# A nanobody against an Abi-like protein

An aspartate, flanked by basic residues on a helix, marks this site on an Abi-like protein from Fusobacteriales. The structures and binding changes below come from a computer model that evaluates predicted interfaces, and none is measured.

The target, possibly one domain of the protein: MIMVRDEFLTFKEQVKLFKDRGMIITDEEKAEKVLQFINYYKLKECSLPYFKNGQYIQDITFDEILTRFYENKNLRINLLRLTEKVEISLKTKFSYLIGEKFGAYGYLDFYK

The starting nanobody: EVQLVESGGGLVQAGGSLRLSCVASGITSLSSNMAWYRQPPGNERDWVATIYEVGADYADSVKGRFTVSRDNAKNTLYLQMNSLEPEDTATYYCWDDKRKIWGQGTLVTVSS

The two are predicted to dock like this:
Amino acid sequence: MIMVRDEFLTFKEQVKLFKDRGMIITDEEKAEKVLQFINYYKLKECSLPYFKNGQYIQDITFDEILTRFYENKNLRINLLRLTEKVEISLKTKFSYLIGEKFGAYGYLDFYK
Amino acid sequence: EVQLVESGGGLVQAGGSLRLSCVASGITSLSSNMAWYRQPPGNERDWVATIYEVGADYADSVKGRFTVSRDNAKNTLYLQMNSLEPEDTATYYCWDDKRKIWGQGTLVTVSS
Repeated sequence: MIMVRDEFLTFKEQVKLFKDRGMIITDEEKAEKVLQFINYYKLKECSLPYFKNGQYIQDITFDEILTRFYENKNLRINLLRLTEKVEISLKTKFSYLIGEKFGAYGYLDFYK
Repeated sequence: EVQLVESGGGLVQAGGSLRLSCVASGITSLSSNMAWYRQPPGNERDWVATIYEVGADYADSVKGRFTVSRDNAKNTLYLQMNSLEPEDTATYYCWDDKRKIWGQGTLVTVSS
């Protein structure tokens, strides 16, 4: 059960609102269960490209929106993993270069 | 025959408020999906807001200023318009999505 900021909506009411907006939902019980684990606003956000003037267009389905949600989530996770690998690589190489230059430049100036 | 009759339009100063009404006749109950549109002078009809059995959606230009509501006992749809701007000047139309019918419109003029 999720509280929407302006209105409190049960999971059943959330499914009904998607349907009233014109989303095709063939298995309502599945959709209710999914909404227990996924924030309503996150799914709505994924659906916005298909939403015009208070109605979903292109016969968009709940299952299609759910698929796009997981594709976007998987993409973000993979980008995060890649960024972490690049960050670690840059930090390792920078530490190597700083260690080399610190020894070469800092202590030589001191002795000179 | 089902008819939608809008009322409550008029001349108002910028920053003012108006409440529009749309009374449906010839039916026992309002459709679950009802909407407001507006047509500025010399322009196309623009979507303003849609109300469902639960919840509502608004055009970005009116979000936070306009509120759509309904009284099913009176078969009446309302549009509360606050913080009116000259750009809100238009003929406002009630739309019944299920029956695909328009009202005759009510003129709102916002002077600066």

The helix carries that aspartate, Asp20, along with Glu13, Lys16, Leu17, Lys19 and Arg21, while a nearby loop holds Phe51, Asn53, Gly54 and Gln55. Numbering runs sequentially along each chain rather than by an antibody scheme. Every substitution is in the nanobody, and each design is compared with the template, the best design so far.

## CDR1 between helix and loop

What does serine in place of Asn33 do? The asparagine hydrogen-bonds to the backbone of the target's Asp20. Computed binding goes up, and this design becomes the template. Ser33 bonds to the target's Gln55 instead, and the nanobody's Trp47 and Thr50 gain hydrogen bonds to the backbone of the target's Asn53. The smaller side chain may let the nanobody settle against the loop.

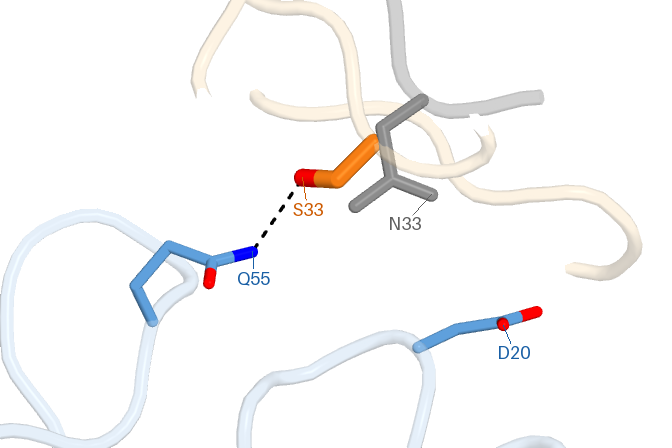
Serine in place of Asn33 near Asp20 and Gln55, with the old side chain gray, the new one orange and target residues blue. Throughout, dashed lines are the polar contacts of just the one model drawn; the description keeps to bonds found in a majority of the models.

How does threonine fare in place of Ser33, which bonds to the target's Gln55? It is expected to hurt, so serine stays. Thr33 turns back to the backbone of the target's Asp20, and the nanobody's Thr50 loses its hold on the loop. The extra methyl group seems to undo the closer fit.

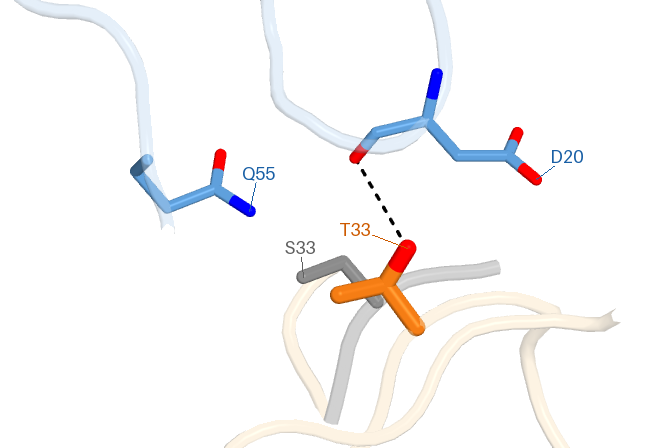
Threonine in place of Ser33, with the target's Asp20 and Gln55.

## CDR2 and the helix face

What about phenylalanine in place of Glu53, which rests against the target's Lys16? This is predicted to improve binding and is carried forward. The ring lies across the target's Glu13, Lys16, Leu17 and Asp20. Phe53's backbone and the nanobody's Ser32 both gain hydrogen bonds to Asp20. A ring probably suits the leucine and the hydrocarbon stems of the charged residues, and it removes a negative charge from between two acids.

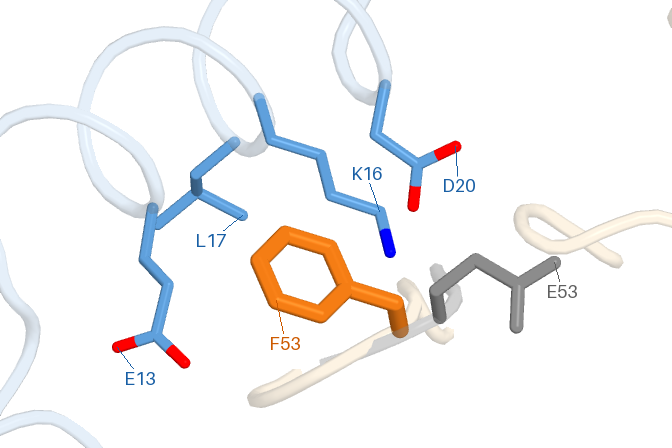
Phenylalanine in place of Glu53, with the target's Glu13, Lys16, Leu17 and Asp20.

How does threonine do in place of Ala56, which has no lasting contact with the target? Computed binding goes down sharply, and the template stands. The model finds no reliable placement for the nanobody, and the contacts do not explain why.

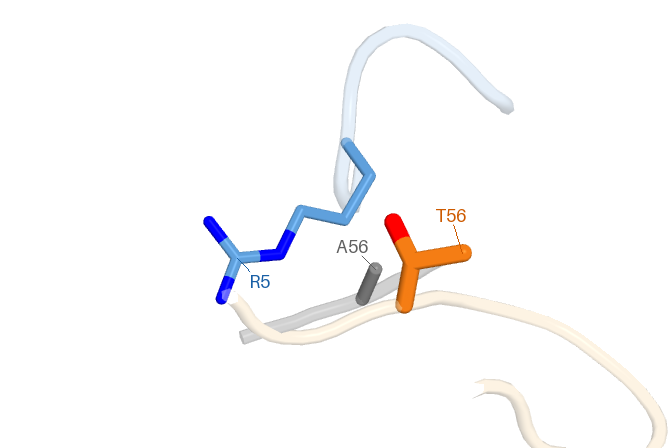
Threonine in place of Ala56, with the target's Arg5.

What happens with phenylalanine in place of Asp57? The aspartate forms a salt bridge with the target's Arg21 and leans on its Phe51. The substitution is computed to be very unfavorable and is dropped. No convincing complex emerges, plausibly because a bulky, neutral ring cannot pair with the arginine as an acid does.

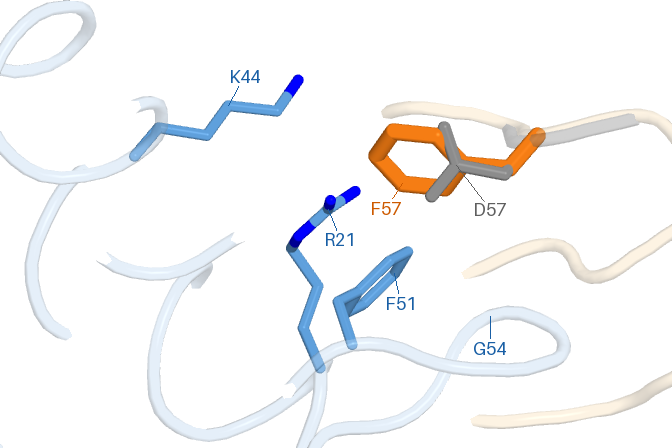
Phenylalanine in place of Asp57, overlaid on the template's pose, with the target's Arg21, Lys44, Phe51 and Gly54.

What comes of combining threonine in place of Ser33 with leucine in place of Phe53? In this template the serine only grazes the target's Asp20 and Gln55, while the ring covers the helix from Glu13 to Asp20. The pair is expected to hurt badly and is set aside. The docking becomes uncertain. Threonine already did poorly alone, so leucine's share of the loss is unknown.

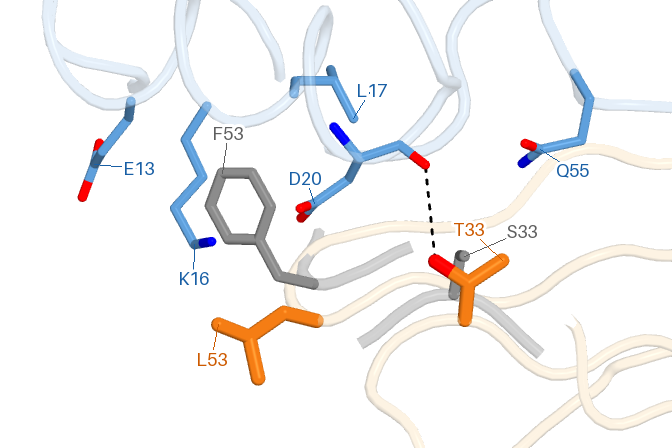
Threonine in place of Ser33 and leucine in place of Phe53, with the target's Glu13, Lys16, Leu17, Asp20 and Gln55.

## Around Asp20 and the target's loop

What is the effect of tyrosine in place of Lys98, a CDR3 residue with no steady partner on the target? In this template it is predicted to impair binding severely, and lysine remains. The model cannot settle on a binding mode, and no lost contact accounts for that.

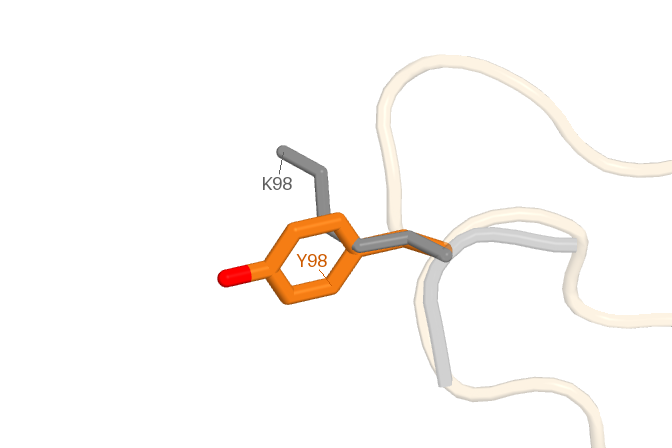
Tyrosine in place of Lys98, overlaid on the template's pose, with no target residue near enough to draw.

And tyrosine in place of Ser32, which hydrogen-bonds to the target's Asp20? Computed binding goes down steeply, so serine is kept. The complex is no longer predicted with confidence. Tyrosine has a hydroxyl too, but its ring probably holds that group too far out to make the same bond.

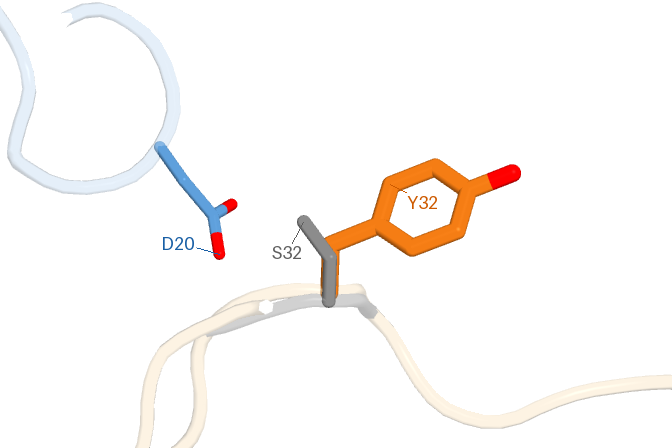
Tyrosine in place of Ser32, overlaid on the template's pose, with the target's Asp20.

What follows from valine in place of Thr50? This CDR2 threonine bonds to the backbone of the target's Asn53. The substitution is computed to be strongly unfavorable and goes no further. No dependable arrangement is found. Valine has nearly the same shape, which points to the missing hydroxyl as the cause.

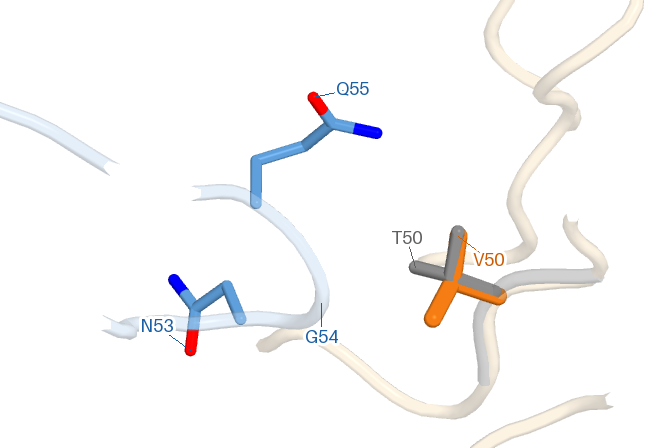
Valine in place of Thr50, overlaid on the template's pose, with the target's Asn53, Gly54 and Gln55.

How does histidine compare in place of Tyr52? The tyrosine spans the target's Leu17, Asp20, Arg21 and Gly54, bonding to the glycine's backbone. Histidine is expected to hurt considerably, and tyrosine stays. His52 keeps the hydrogen bond and helix contacts but no longer presses on Gly54. The nanobody's Trp47 also leaves that glycine, and its Phe53 leaves the target's Glu13. The smaller, more polar ring may fill the space between helix and loop less well.

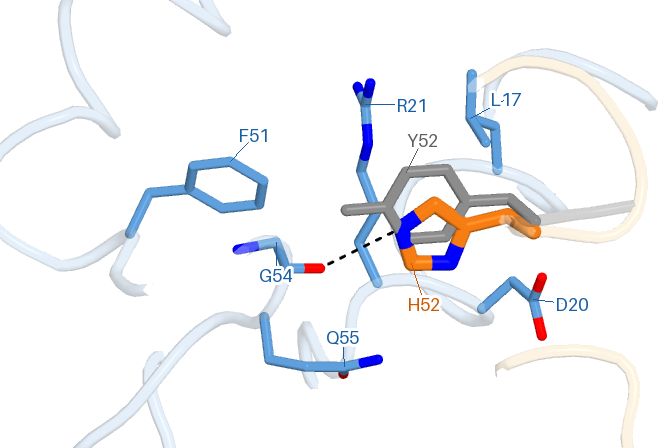
Histidine in place of Tyr52, with the target's Leu17, Asp20, Arg21, Phe51, Gly54 and Gln55.

What does asparagine do in place of Asp97, a CDR3 residue that just brushes the target's Gln55? It is predicted to improve binding, giving a new template. Asn97 sits against Gln55, the nanobody's Ser33 closes on the target's Asp20, and its Lys98 forms a salt bridge there. Removing a negative charge may ease the approach to that acidic residue.

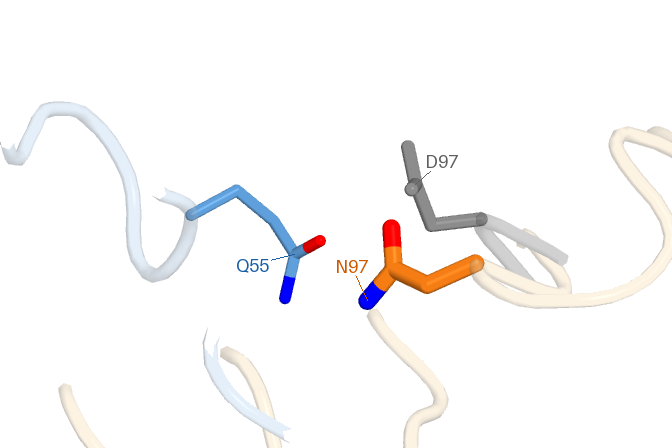
Asparagine in place of Asp97, with the target's Gln55.

What about alanine in place of Ser32, the serine bonded to the target's Asp20? Computed binding goes down a long way, and the template is unchanged. Ala32 only skims the target's Lys16 and Asp20, while the nanobody's Ser33 and Lys98 lose contacts with Asp20. Taken with the tyrosine result, this suggests that the position needs a hydroxyl on a short side chain.

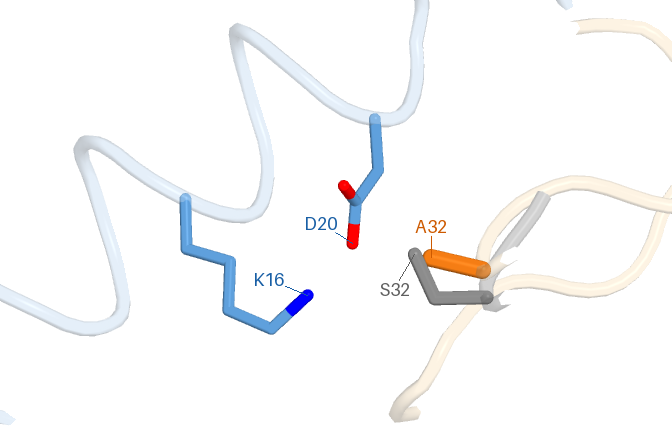
Alanine in place of Ser32, with the target's Lys16 and Asp20.

## Position 53 against the helix

How does isoleucine fare in place of Phe53? The ring covers the target's Glu13, Lys16 and Leu17, and its backbone bonds to Asp20. Isoleucine is computed to be highly unfavorable and is not kept. It makes only faint contact with Lys16 and Asp20, and the nanobody's Ser33 loses its grip on Asp20. A branched side chain probably cannot reproduce the broad, flat face of the ring.

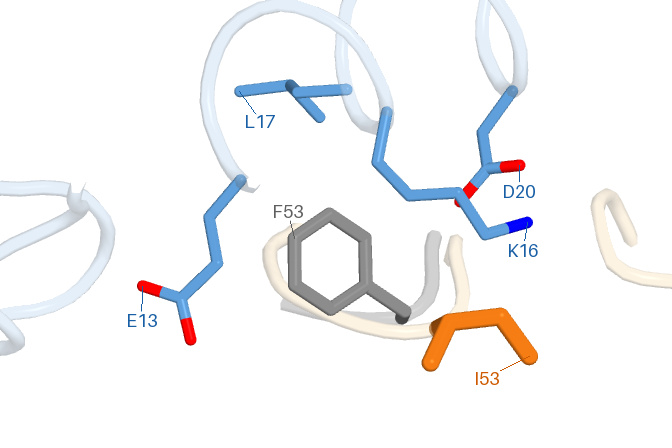
Isoleucine in place of Phe53, with the target's Glu13, Lys16, Leu17 and Asp20.

And tyrosine in place of Phe53, on that same stretch of helix? It is predicted to impair binding greatly, so phenylalanine remains. Tyr53 hardly reaches the target's Lys16 and Asp20, and the same neighboring contacts disappear. A ring alone is apparently not enough, perhaps because the added hydroxyl finds neither room nor a partner.

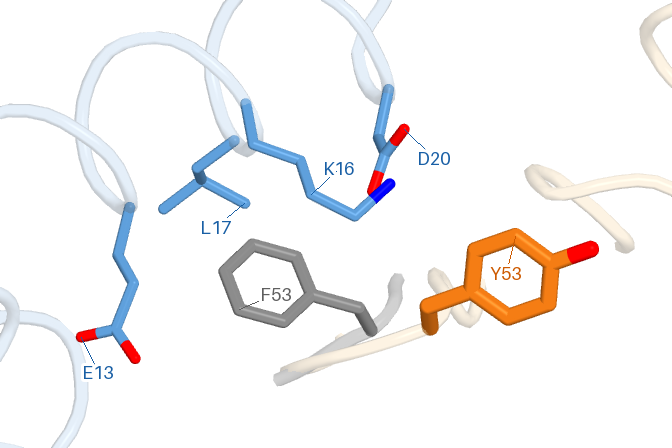
Tyrosine in place of Phe53, with the target's Glu13, Lys16, Leu17 and Asp20.

## CDR3 and the Arg21 contact

What happens with proline in place of Lys98, which now lies against the target's Asp20 in a salt bridge? Computed binding stays about level, and the template is retained. Pro98 makes no lasting contact, so the salt bridge seems to contribute little, as is common for exposed ion pairs.

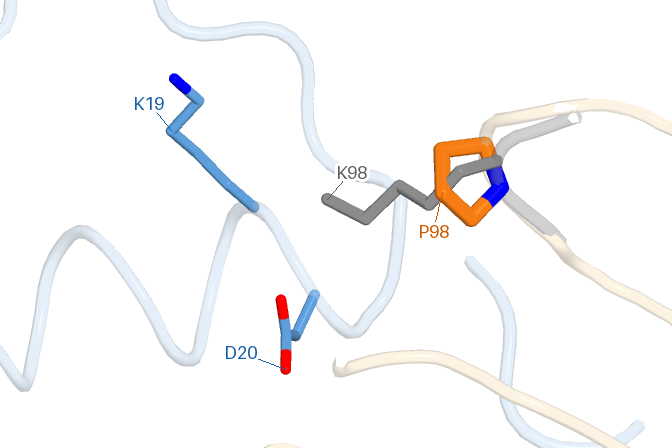
Proline in place of Lys98, with the target's Lys19 and Asp20.

What does tyrosine do in place of Asn97, which sits against the target's Gln55? It is expected neither to help nor to hurt, and asparagine stays. Tyr97 keeps that contact, although the nanobody's Lys98 loses its salt bridge. The position appears to accept neutral side chains of quite different sizes.

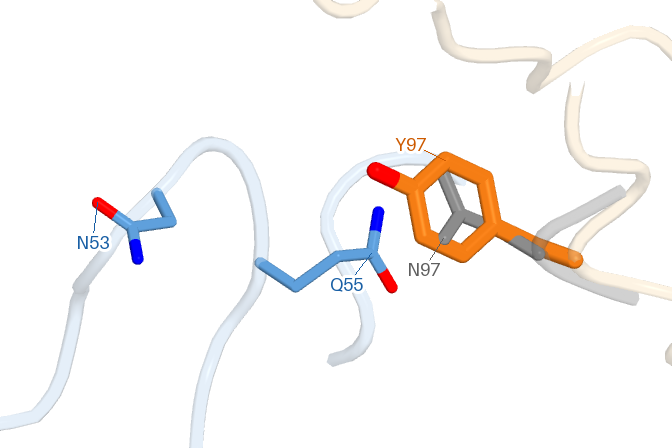
Tyrosine in place of Asn97, with the target's Asn53 and Gln55.

What comes of glutamate in place of Asp57 together with tyrosine in place of Lys98? The aspartate pairs with the target's Arg21 and touches its Phe51, and the lysine pairs with its Asp20. Computed binding goes up, and both substitutions are kept. Glu57 preserves the old contacts and also reaches the target's Gly54. Tyr98 lies against Asp20 and hydrogen-bonds to it and to the backbone of Lys19 and Asp20, while the nanobody's Ser32 gains a bond to the target's Lys16.

Neither substitution can take the credit alone. Tyr98 did badly in an earlier template, so its effect may depend on Asn97, Glu57 or both.

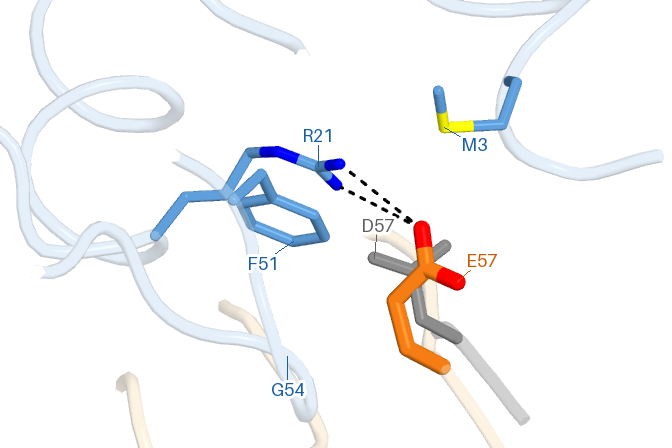
Glutamate in place of Asp57, with the target's Met3, Arg21, Phe51 and Gly54.

## The assembled interface

That last design is the best overall, with a confidently modelled interface and predicted binding far above that of the start. It carries Ser33, Phe53, Glu57, Asn97 and Tyr98.

Its sequence: EVQLVESGGGLVQAGGSLRLSCVASGITSLSSSMAWYRQPPGNERDWVATIYFVGAEYADSVKGRFTVSRDNAKNTLYLQMNSLEPEDTATYYCWDNYRKIWGQGTLVTVSS

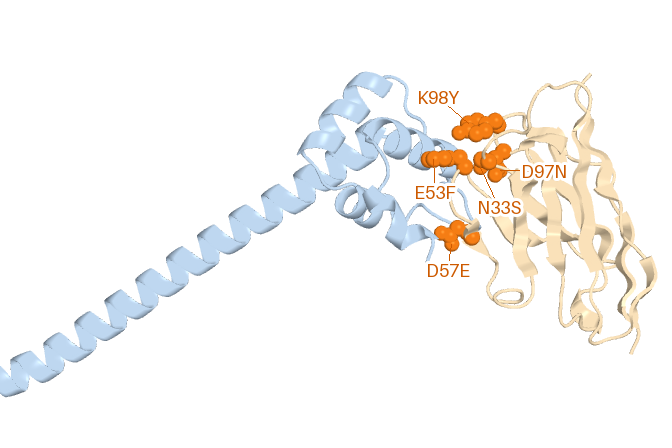
The whole final complex, with the target pale blue, the nanobody pale orange and side chains that differ from the start as orange spheres.

What does this target want from a binder? The predictions favor surrounding its Asp20 with neutral hydrogen-bonding groups, supplied by small serines at nanobody positions 32 and 33 and, in the final context, tyrosine at 98. They favor phenylalanine at 53 against the helix around the target's Leu17, tyrosine at 52 bridging helix and loop, and an acid at 57 facing the target's Arg21. Along the target's loop, they favor retaining the nanobody's framework Trp47, a hydroxyl at 50 and a neutral residue at 97.

The predictions weigh against acids at nanobody positions 53 and 97, extra bulk at 32, 33 and 56, and a ring in place of the acid at 57. Even close relatives fare poorly at 32, 50, 52 and 53, where the exact shape and polarity of the side chain appear to matter.